# Substitutions in a nanobody directed at a Mesorhizobium gene transfer agent family protein

The target was a gene transfer agent family protein from an unclassified Mesorhizobium, and the sequence used may represent a single domain of it.

Target sequence: MSASDKFTVAAHFGDGDKDFCLKSKTGDSLDLLRELERKFDAGIFVLFRQIYSGTYRLDVIREVIRTGLIGGGATTQEAAALIKTYFDHEPLTEHAALALEVLGAILFGKGEAVPAEFAA

Starting nanobody (VHH) sequence: DVQLVESGGGLVQAGGSLRVSCAASGRTRSTFSMGWFRQAPGKEREFVAAISRRSGTTYYADSVKGRFTISRDSAKNTVYLQMNSLKPEDTAVYYCAASRRLPPSSLKEDDDYDYWGQGTQVTVSS

The two are predicted to dock like this:
């Protein structure tokens, strides 16, 4: 992954290193984000703060990771299989950490400091 | 509960390179964000570099950007700081630190870290 791809997070998941990105590679680049917002009836920023504050629902972190895999290049079938096989292999807080990095990349850019209003 | 042990410090000529390591051990199964700080005599401890717990996103102080590289082994229990193009002002005790906090945090402040190592001396001669 190149340093110029500020929206893609590379991380280990399941059986190897995977790419995670919440921008769609095809069609409208915002479609994956809208899917998340529709599914949870909440804005992306709200979902981020729920995970950050520890008030998240399990399904939110699972779907952020699954959707991130799809935007990172996995097919829908591949992403579903990875989640089905490996999601229960790690503590939920490890998945929460990954979900925050994936959302953070789309909200702030990878490698950028979190603005002070989020840290407070 | 978590112990951090630095190694690899030493004396090096200006313009040279050095790699310091930090091994984390303990009874935790969690990953950590890891950071390097340094403190020269008579100065405040300052941030050098950090790597986030899951994705491995890296952060650097402006003074070392382009010269230092932080990395982590595949088991995620050892972090490295590769220091190239060393200058006399890089002379300091280098401290490893670990954070259990959820990303994204700044990772640039002492208060972001829960565990600290004993430090390793890096001396750059002119």
């Amino acid at each position: 992954m190149s340093a110029s791809d500020k929206f893609t997070v590379a991380a280990h998941f399941g059986d190897g290193d995977k790419d995670f990105c919440l921008k769609s590679k095809t069609g409208d680049s915002l479609d994956l984000l809208r899917e998340l917002e529709r599914k949870f009836d909440a804005g992306i920023f709200v979902l981020f703060r729920q995970i950050y504050s520890g008030t998240y629902r399990l399904d939110v972190i699972r779907e952020v990771i699954r959707t991130g895999l799809i935007g990172g290049g996995a097919t829908t079938q591949e992403a579903a299989a990875l989640i089905k096989t490996y999601f229960d292999h790690e503590p939920l807080t490890e998945h929460a950490a990954l979900a925050l990095e994936v959302l953070g990349a789309i909200l702030f850019g990878k490698g950028e400091a979190v603005p002070a209003e989020f840290a407070a | 509960d978590v112990q951090l042990v630095e190694s690899g410090g030493g004396l090096v000529q200006a313009g040279g390179s050095l790699r310091v390591s930090c091994a984390a051990s303990g009874r935790t199964r969690s990953t950590f964000s890891m950071g390097w700080f340094r403190q020269a005599p008579g100065k405040e401890r300052e941030f050098v570099a950090a790597i986030s717990r899951r994705s491995g996103t890296t952060y650097y102080a402006d003074s070392v950007k382009g010269r230092f590289t932080i990395s982590r082994d595949s088991a995620k229990n050892t972090v490295y700081l590769q220091m190239n193009s060393l200058k006399p002002e890089d002379t300091a005790v280098y401290y490893c630190a670990a954070s259990r906090r959820l990303p994204p945090s700044s990772l640039k402040e002492d208060d972001d870290y829960d565990y600290w190592g004993q430090g390793t001396q890096v001396t750059v001669s002119s």

The target site was largely helical, with nonpolar and aromatic residues such as F48, Y52, A97, L98 and L100 alongside the acidic E94 and E101. It also took in a strand (V9 to H12) and loop residues (E90 and K110 to V114). Numbering is sequential along each chain and follows no antibody scheme. All structures and effects on binding were computed rather than measured. Each mutant was made from, and compared with, the best design at that point, called the template.

## R54N and P104M

Combining R54N in CDR2 with P104M in CDR3 was predicted to weaken binding. The first removed a positive charge, and the second exchanged a rigid proline for a flexible side chain. Neither this mutant nor the starting nanobody could be placed reliably on the target, so contacts could not explain the result.

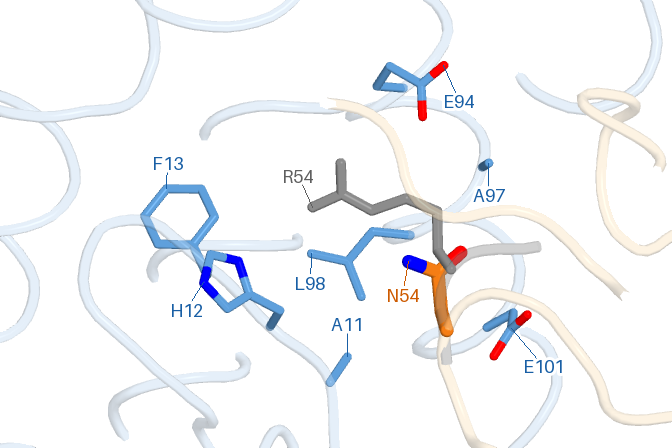
R54N is shown with the old side chain in gray, the new one in orange and target residues, including E94, A97, L98 and E101, in blue. The close-ups each come from a single predicted structure, whose polar contacts are dashed; only those that persist from model to model count as bonds in the text.

## R53Y, R54H, S55R and T57H

Predicted affinity decreased with the CDR2 substitutions R53Y, R54H, S55R and T57H. They added aromatic rings and redistributed the loop's positive charge, but the binding mode remained undefined.

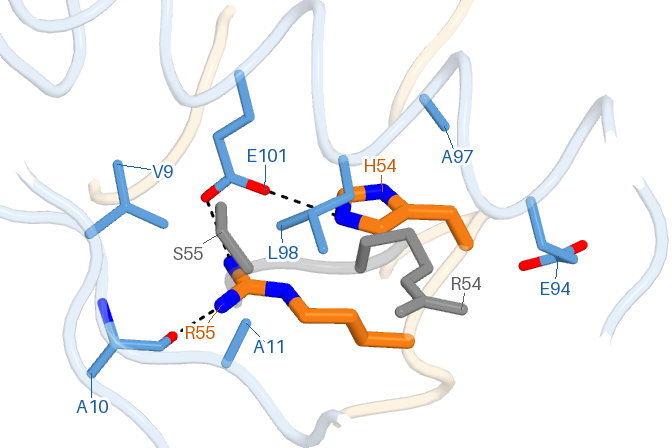
R54H and S55R are shown with target residues V9 to A11, E94, L98 and E101.

## R54K, T57P, Y59R and P103S

R54K, T57P and Y59R in CDR2, together with P103S in CDR3, were expected to hurt binding. Adding one proline and removing another may have altered both loops, although no dependable complex was available to support this.

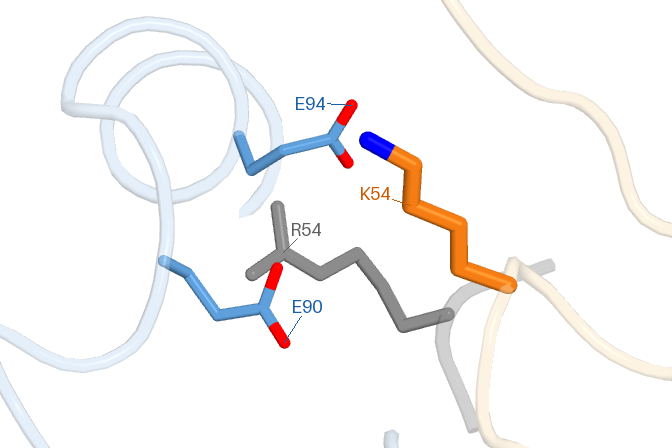
R54K is shown near target E90 and E94, with the old binder superimposed on the new pose.

## S30H and S55Y

S30H in CDR1 and S55Y in CDR2 were predicted to be damaging as a pair. Both replaced a small serine with a ring, and the nanobody's position on the target stayed uncertain.

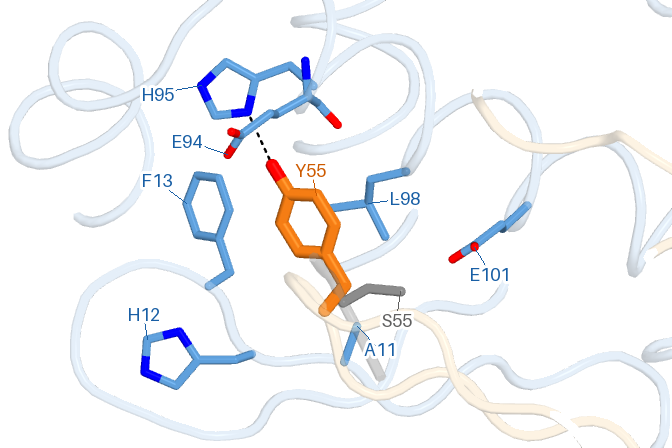
S55Y is shown near target H12, E94, L98 and E101, with the old binder overlaid on the new pose.

## R54Y and T57A

The CDR2 mutant carrying R54Y and T57A had decreased predicted affinity. An aromatic side chain at 54 and a smaller one at 57 yielded no interpretable interface, and the starting nanobody remained the template.

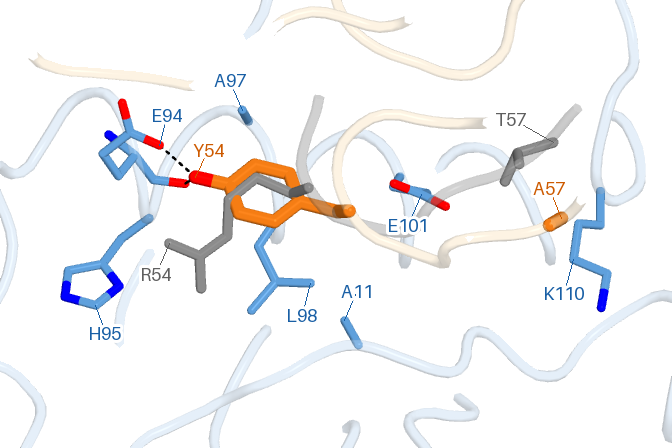
R54Y and T57A are shown with target E94, A97, L98, E101 and K110.

## F32Y, R54I, S105T and K108F

F32Y in CDR1, R54I in CDR2, and S105T and K108F in CDR3 were together predicted to strengthen binding. The nanobody now adopted a defined pose. Its I54 rested against target A97, L98 and E101, a partly nonpolar helical surface that plausibly suited isoleucine better than arginine. Binder F108 lay against target A113, while T105 only grazed target Y52, L100 and E101, and binder Y32 made no consistent contact. No single substitution could be credited, and all four entered the template.

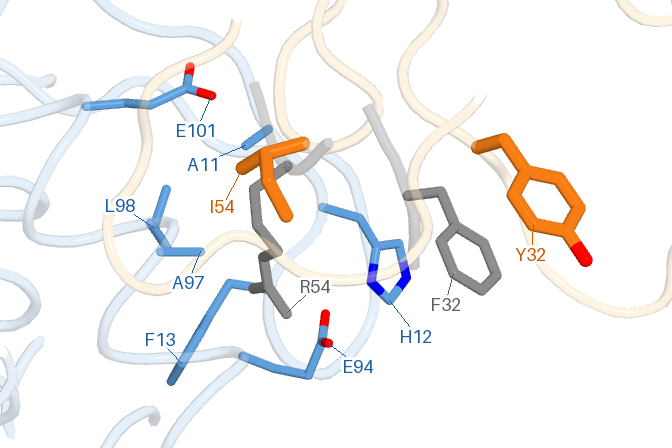
R54I and F32Y are shown with target A11, E94, A97, L98 and E101.

## S52V and D110P

Predicted affinity increased greatly with S52V in CDR2 and D110P in CDR3. Binder S52 had formed a hydrogen bond with target E101, whereas valine packed against that residue. Binder position 110 had no persistent target contact before or after, so any effect of the proline was probably indirect, perhaps through loop stiffening or removal of a negative charge.

Elsewhere, binder R29 gained salt bridges with target E90 and E94, and binder Y32 gained a hydrogen bond to target T93, while I54 lost its packing on target E101. The nanobody appeared to have settled so that CDR1 engaged the acidic end of the site. Both substitutions were carried forward.

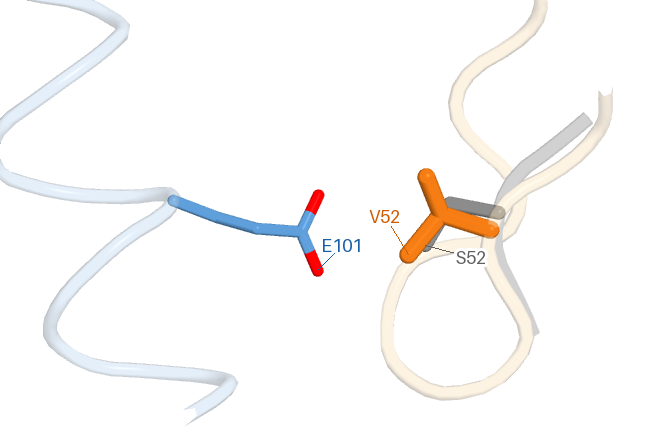
S52V is shown beside target E101.

## V52L and S106N

V52L in CDR2 with S106N in CDR3 was predicted to be advantageous. Leucine lay against target E101 as valine had, and asparagine, like serine, only brushed target Y52. The longer leucine may have covered the glutamate's aliphatic portion more fully, but the unchanged contacts did not explain the gain. This mutant became the template.

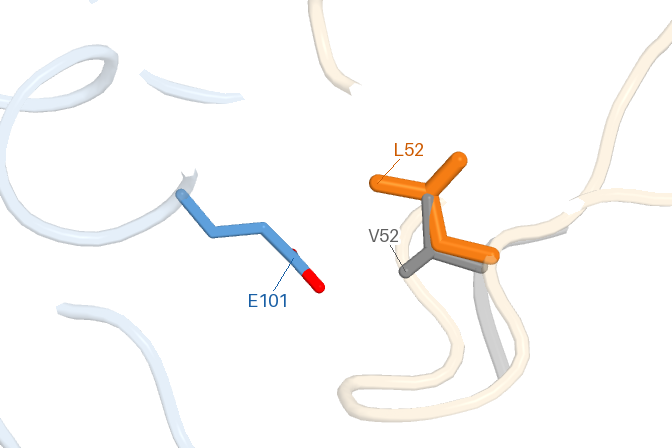
V52L is shown beside target E101.

## R29K, R53L, I54T and T105S

R29K, R53L, I54T and T105S, spread over all three CDRs, were predicted to weaken binding greatly. In the template, R29 formed salt bridges with target E90 and E94, and R53 with E94. Binder I54 contacted target L98, and T105 contacted target F48, Y52 and V114. The mutant could not be positioned reliably. Losing the charge at 53 and nonpolar surface at 54 and 105 was a plausible cause, though the effects could not be separated.

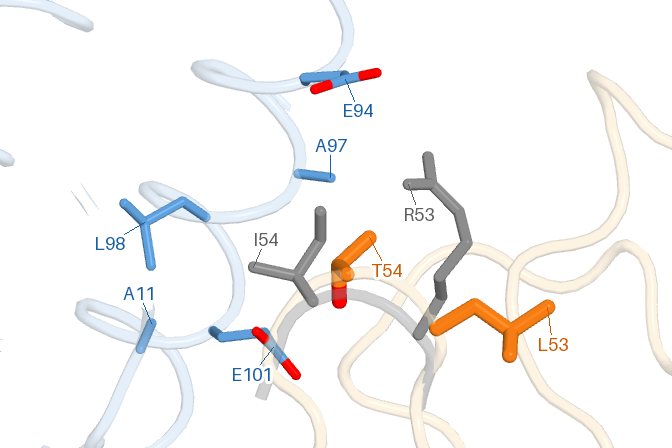
I54T and R53L are shown with target E94, A97, L98 and E101.

## R29N, S55A, P103Q and T105I

Predicted affinity decreased sharply with R29N, S55A, P103Q and T105I, and the pose became uncertain. Asparagine could not reproduce the salt bridges of binder R29, and alanine lacked the hydroxyl of S55, which had hydrogen-bonded to target E101. In CDR3, P103 had only skimmed the target helix, while isoleucine added bulk where T105 already met the target. The loss of polar partners offered one explanation.

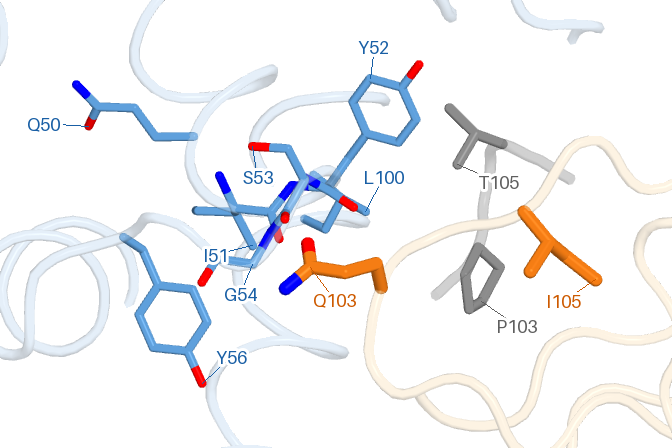
T105I and P103Q are shown near target I51, Y52 and L100, with the mutant superimposed on the template's pose.

## S55R and L102V

S55R in CDR2 with L102V in CDR3 was predicted to be severely damaging, and no reliable complex resulted. Although arginine can pair with glutamate, it may have been too large for the place where S55 bonded to target E101. Valine, being shorter than binder L102, may also have failed to reach target A96, A97 and L100.

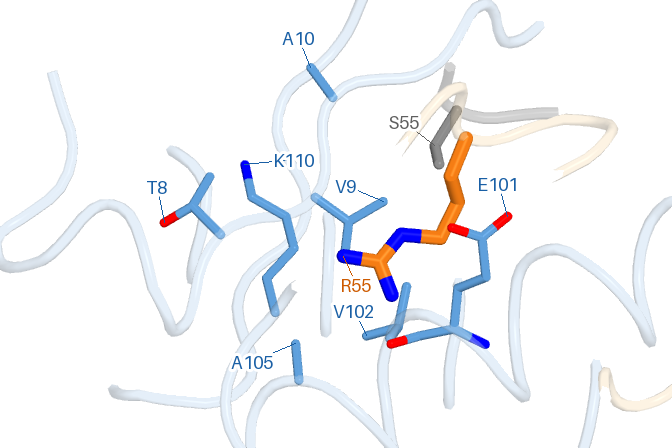
S55R is shown near target V9, A10, E101 and K110, with the mutant overlaid on the template's pose.

## I54V and P103L

I54V in CDR2 and P103L in CDR3 were expected to hurt binding substantially. Valine preserved the contact with target L98. Binder L103 reached target F48, L100 and V114, where proline had lightly touched A97, L100 and E101. However, binder P104 lost its packing on target L100 and V114, and binder L102 lost target A96. The leucine seemed to displace its neighbours, suggesting that P103 mattered for loop shape.

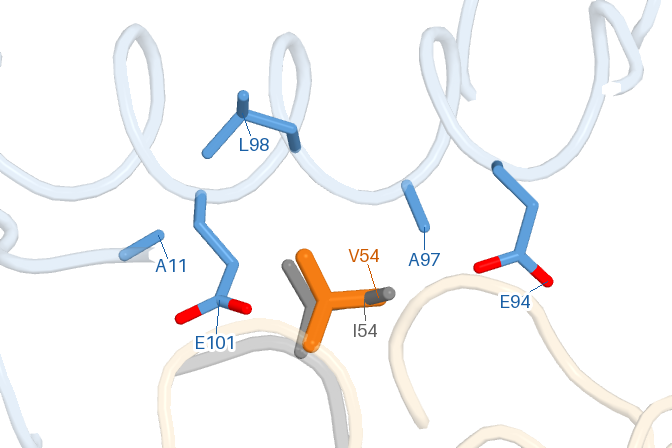
I54V is shown with target A11, A97, L98 and E101.

## P103L and P104R

Replacing the adjacent CDR3 prolines through P103L and P104R caused a large decrease in predicted affinity. Binder L103 now lay against target Y52. Whereas P104 had nestled among target F48, L100 and V114, arginine made only glancing contact with L100, and binder T105 lost its packing on target F48 and Y52. A charged side chain probably suited this nonpolar patch poorly, and the loop may also have lost rigidity.

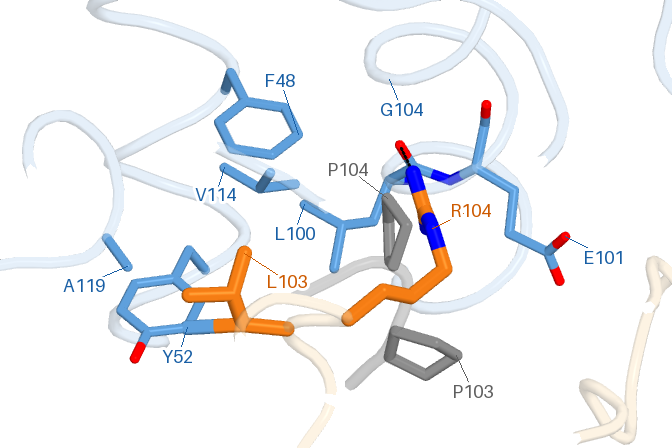
P104R and P103L are shown with target F48, Y52, L100 and V114.

## P104Y and T105V

P104Y with T105V in CDR3 was predicted to weaken binding. Tyrosine kept the proline's contacts with target F48, L100 and V114, extended to E101 and G104, and hydrogen-bonded to the backbone of target A105. Binder P103 also gained packing on target A97 and E101. Against this, V105 retained only target Y52 among the threonine's partners, and binder L102 lost target A96. The added contacts apparently did not compensate for disturbing the loop's fit, and the template was retained.

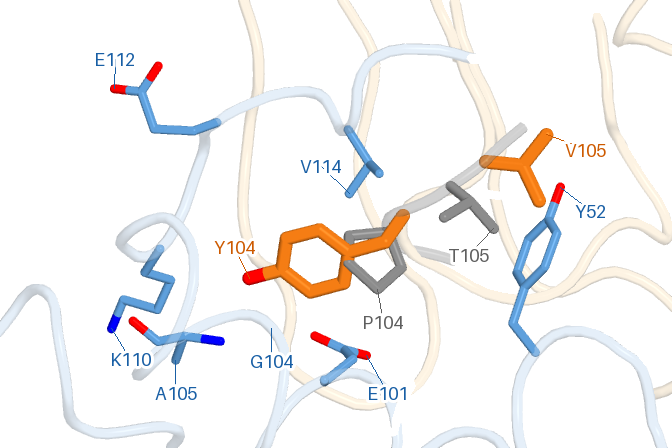
P104Y and T105V are shown with target Y52, E101, G104, A105 and V114.

## T105V and F108Y

T105V with F108Y in CDR3 was expected to help binding. Valine kept the threonine's contacts with target F48 and Y52 and exchanged V114 for A119, while tyrosine lay on target A113 as phenylalanine had. Binder P104 and N106 gained main-chain hydrogen bonds with the backbone of target V114.

Valine resembles threonine in shape but has a methyl in place of the hydroxyl, which may suit these aromatic neighbours. Its presence here suggested that P104Y had been the liability in the preceding mutant, although T105V was never tested alone. Both substitutions joined the template.

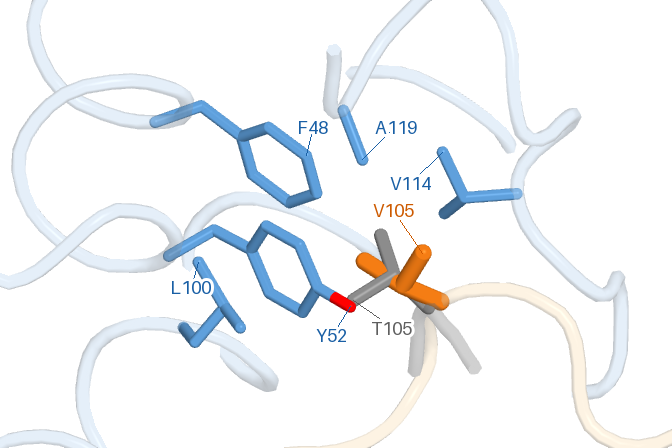
T105V is shown with target F48, Y52, L100, V114 and A119.

## I54T and S55G

Predicted affinity decreased greatly with I54T and S55G in CDR2, and the binding mode was no longer defined. Threonine introduced a polar group where I54 had covered target A97 and L98. Glycine removed the serine side chain beside target E101, its hydrogen-bond partner, and probably loosened the loop. Either change could have been responsible.

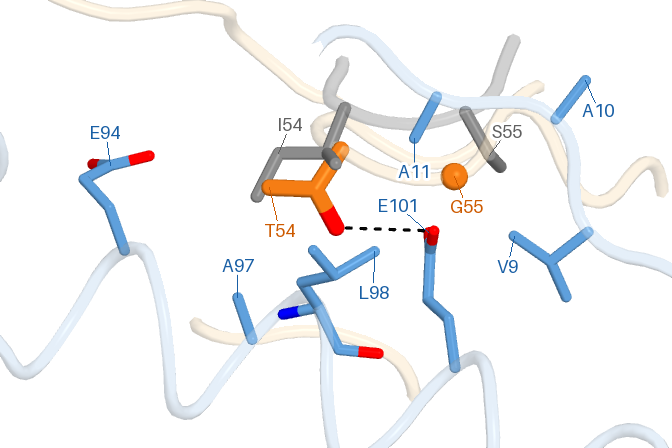
I54T and S55G are shown with target V9 to A11, A97, L98 and E101.

## The final design and the preferences of the target

The best design was the template produced by T105V and F108Y. Relative to the starting nanobody it carried F32Y, S52L, R54I, S105V, S106N, K108Y and D110P, with much higher predicted affinity and a confidently modelled interface.

Final sequence: DVQLVESGGGLVQAGGSLRVSCAASGRTRSTYSMGWFRQAPGKEREFVAAILRISGTTYYADSVKGRFTISRDSAKNTVYLQMNSLKPEDTAVYYCAASRRLPPVNLYEPDDYDYWGQGTQVTVSS

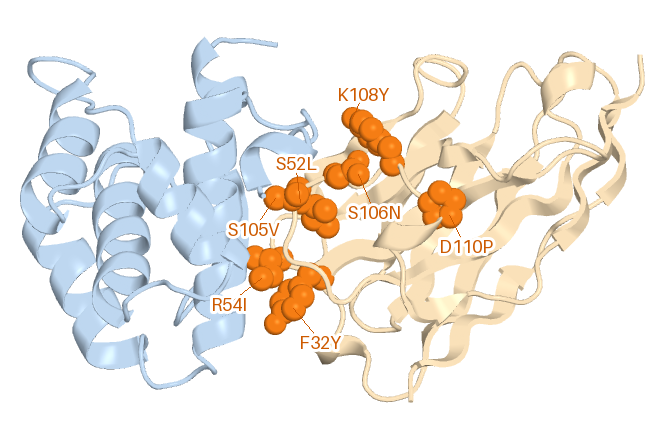
The final complex is shown with the target in pale blue, the binder in pale orange and side chains that differ from the start as orange spheres.

The predictions favored a binder that met the target's acidic residues with charged and polar partners: R29 for target E90 and E94, R53 for E94, and a small hydroxyl-bearing S55 for E101. Binder Y32 supplied a hydrogen bond to target T93 and packing on A97. Aliphatic side chains were favored in CDR2, with L52 against target E101 and I54 over A97 and L98.

In CDR3, the predictions favored nonpolar residues of modest size, with L102 on target A96, A97 and L100, P104 on L100 and V114, and V105 on F48, Y52 and A119. The target loop from G111 to V114 was held by the binder's aromatic Y59 and Y108 and by backbone hydrogen bonds from P104 and N106. Although always tested alongside other substitutions, the changes the predictions disfavored were replacing binder R29, R53 or S55, making position 54 polar, shortening L102, and exchanging P103 or P104 for larger residues, even where these made new contacts.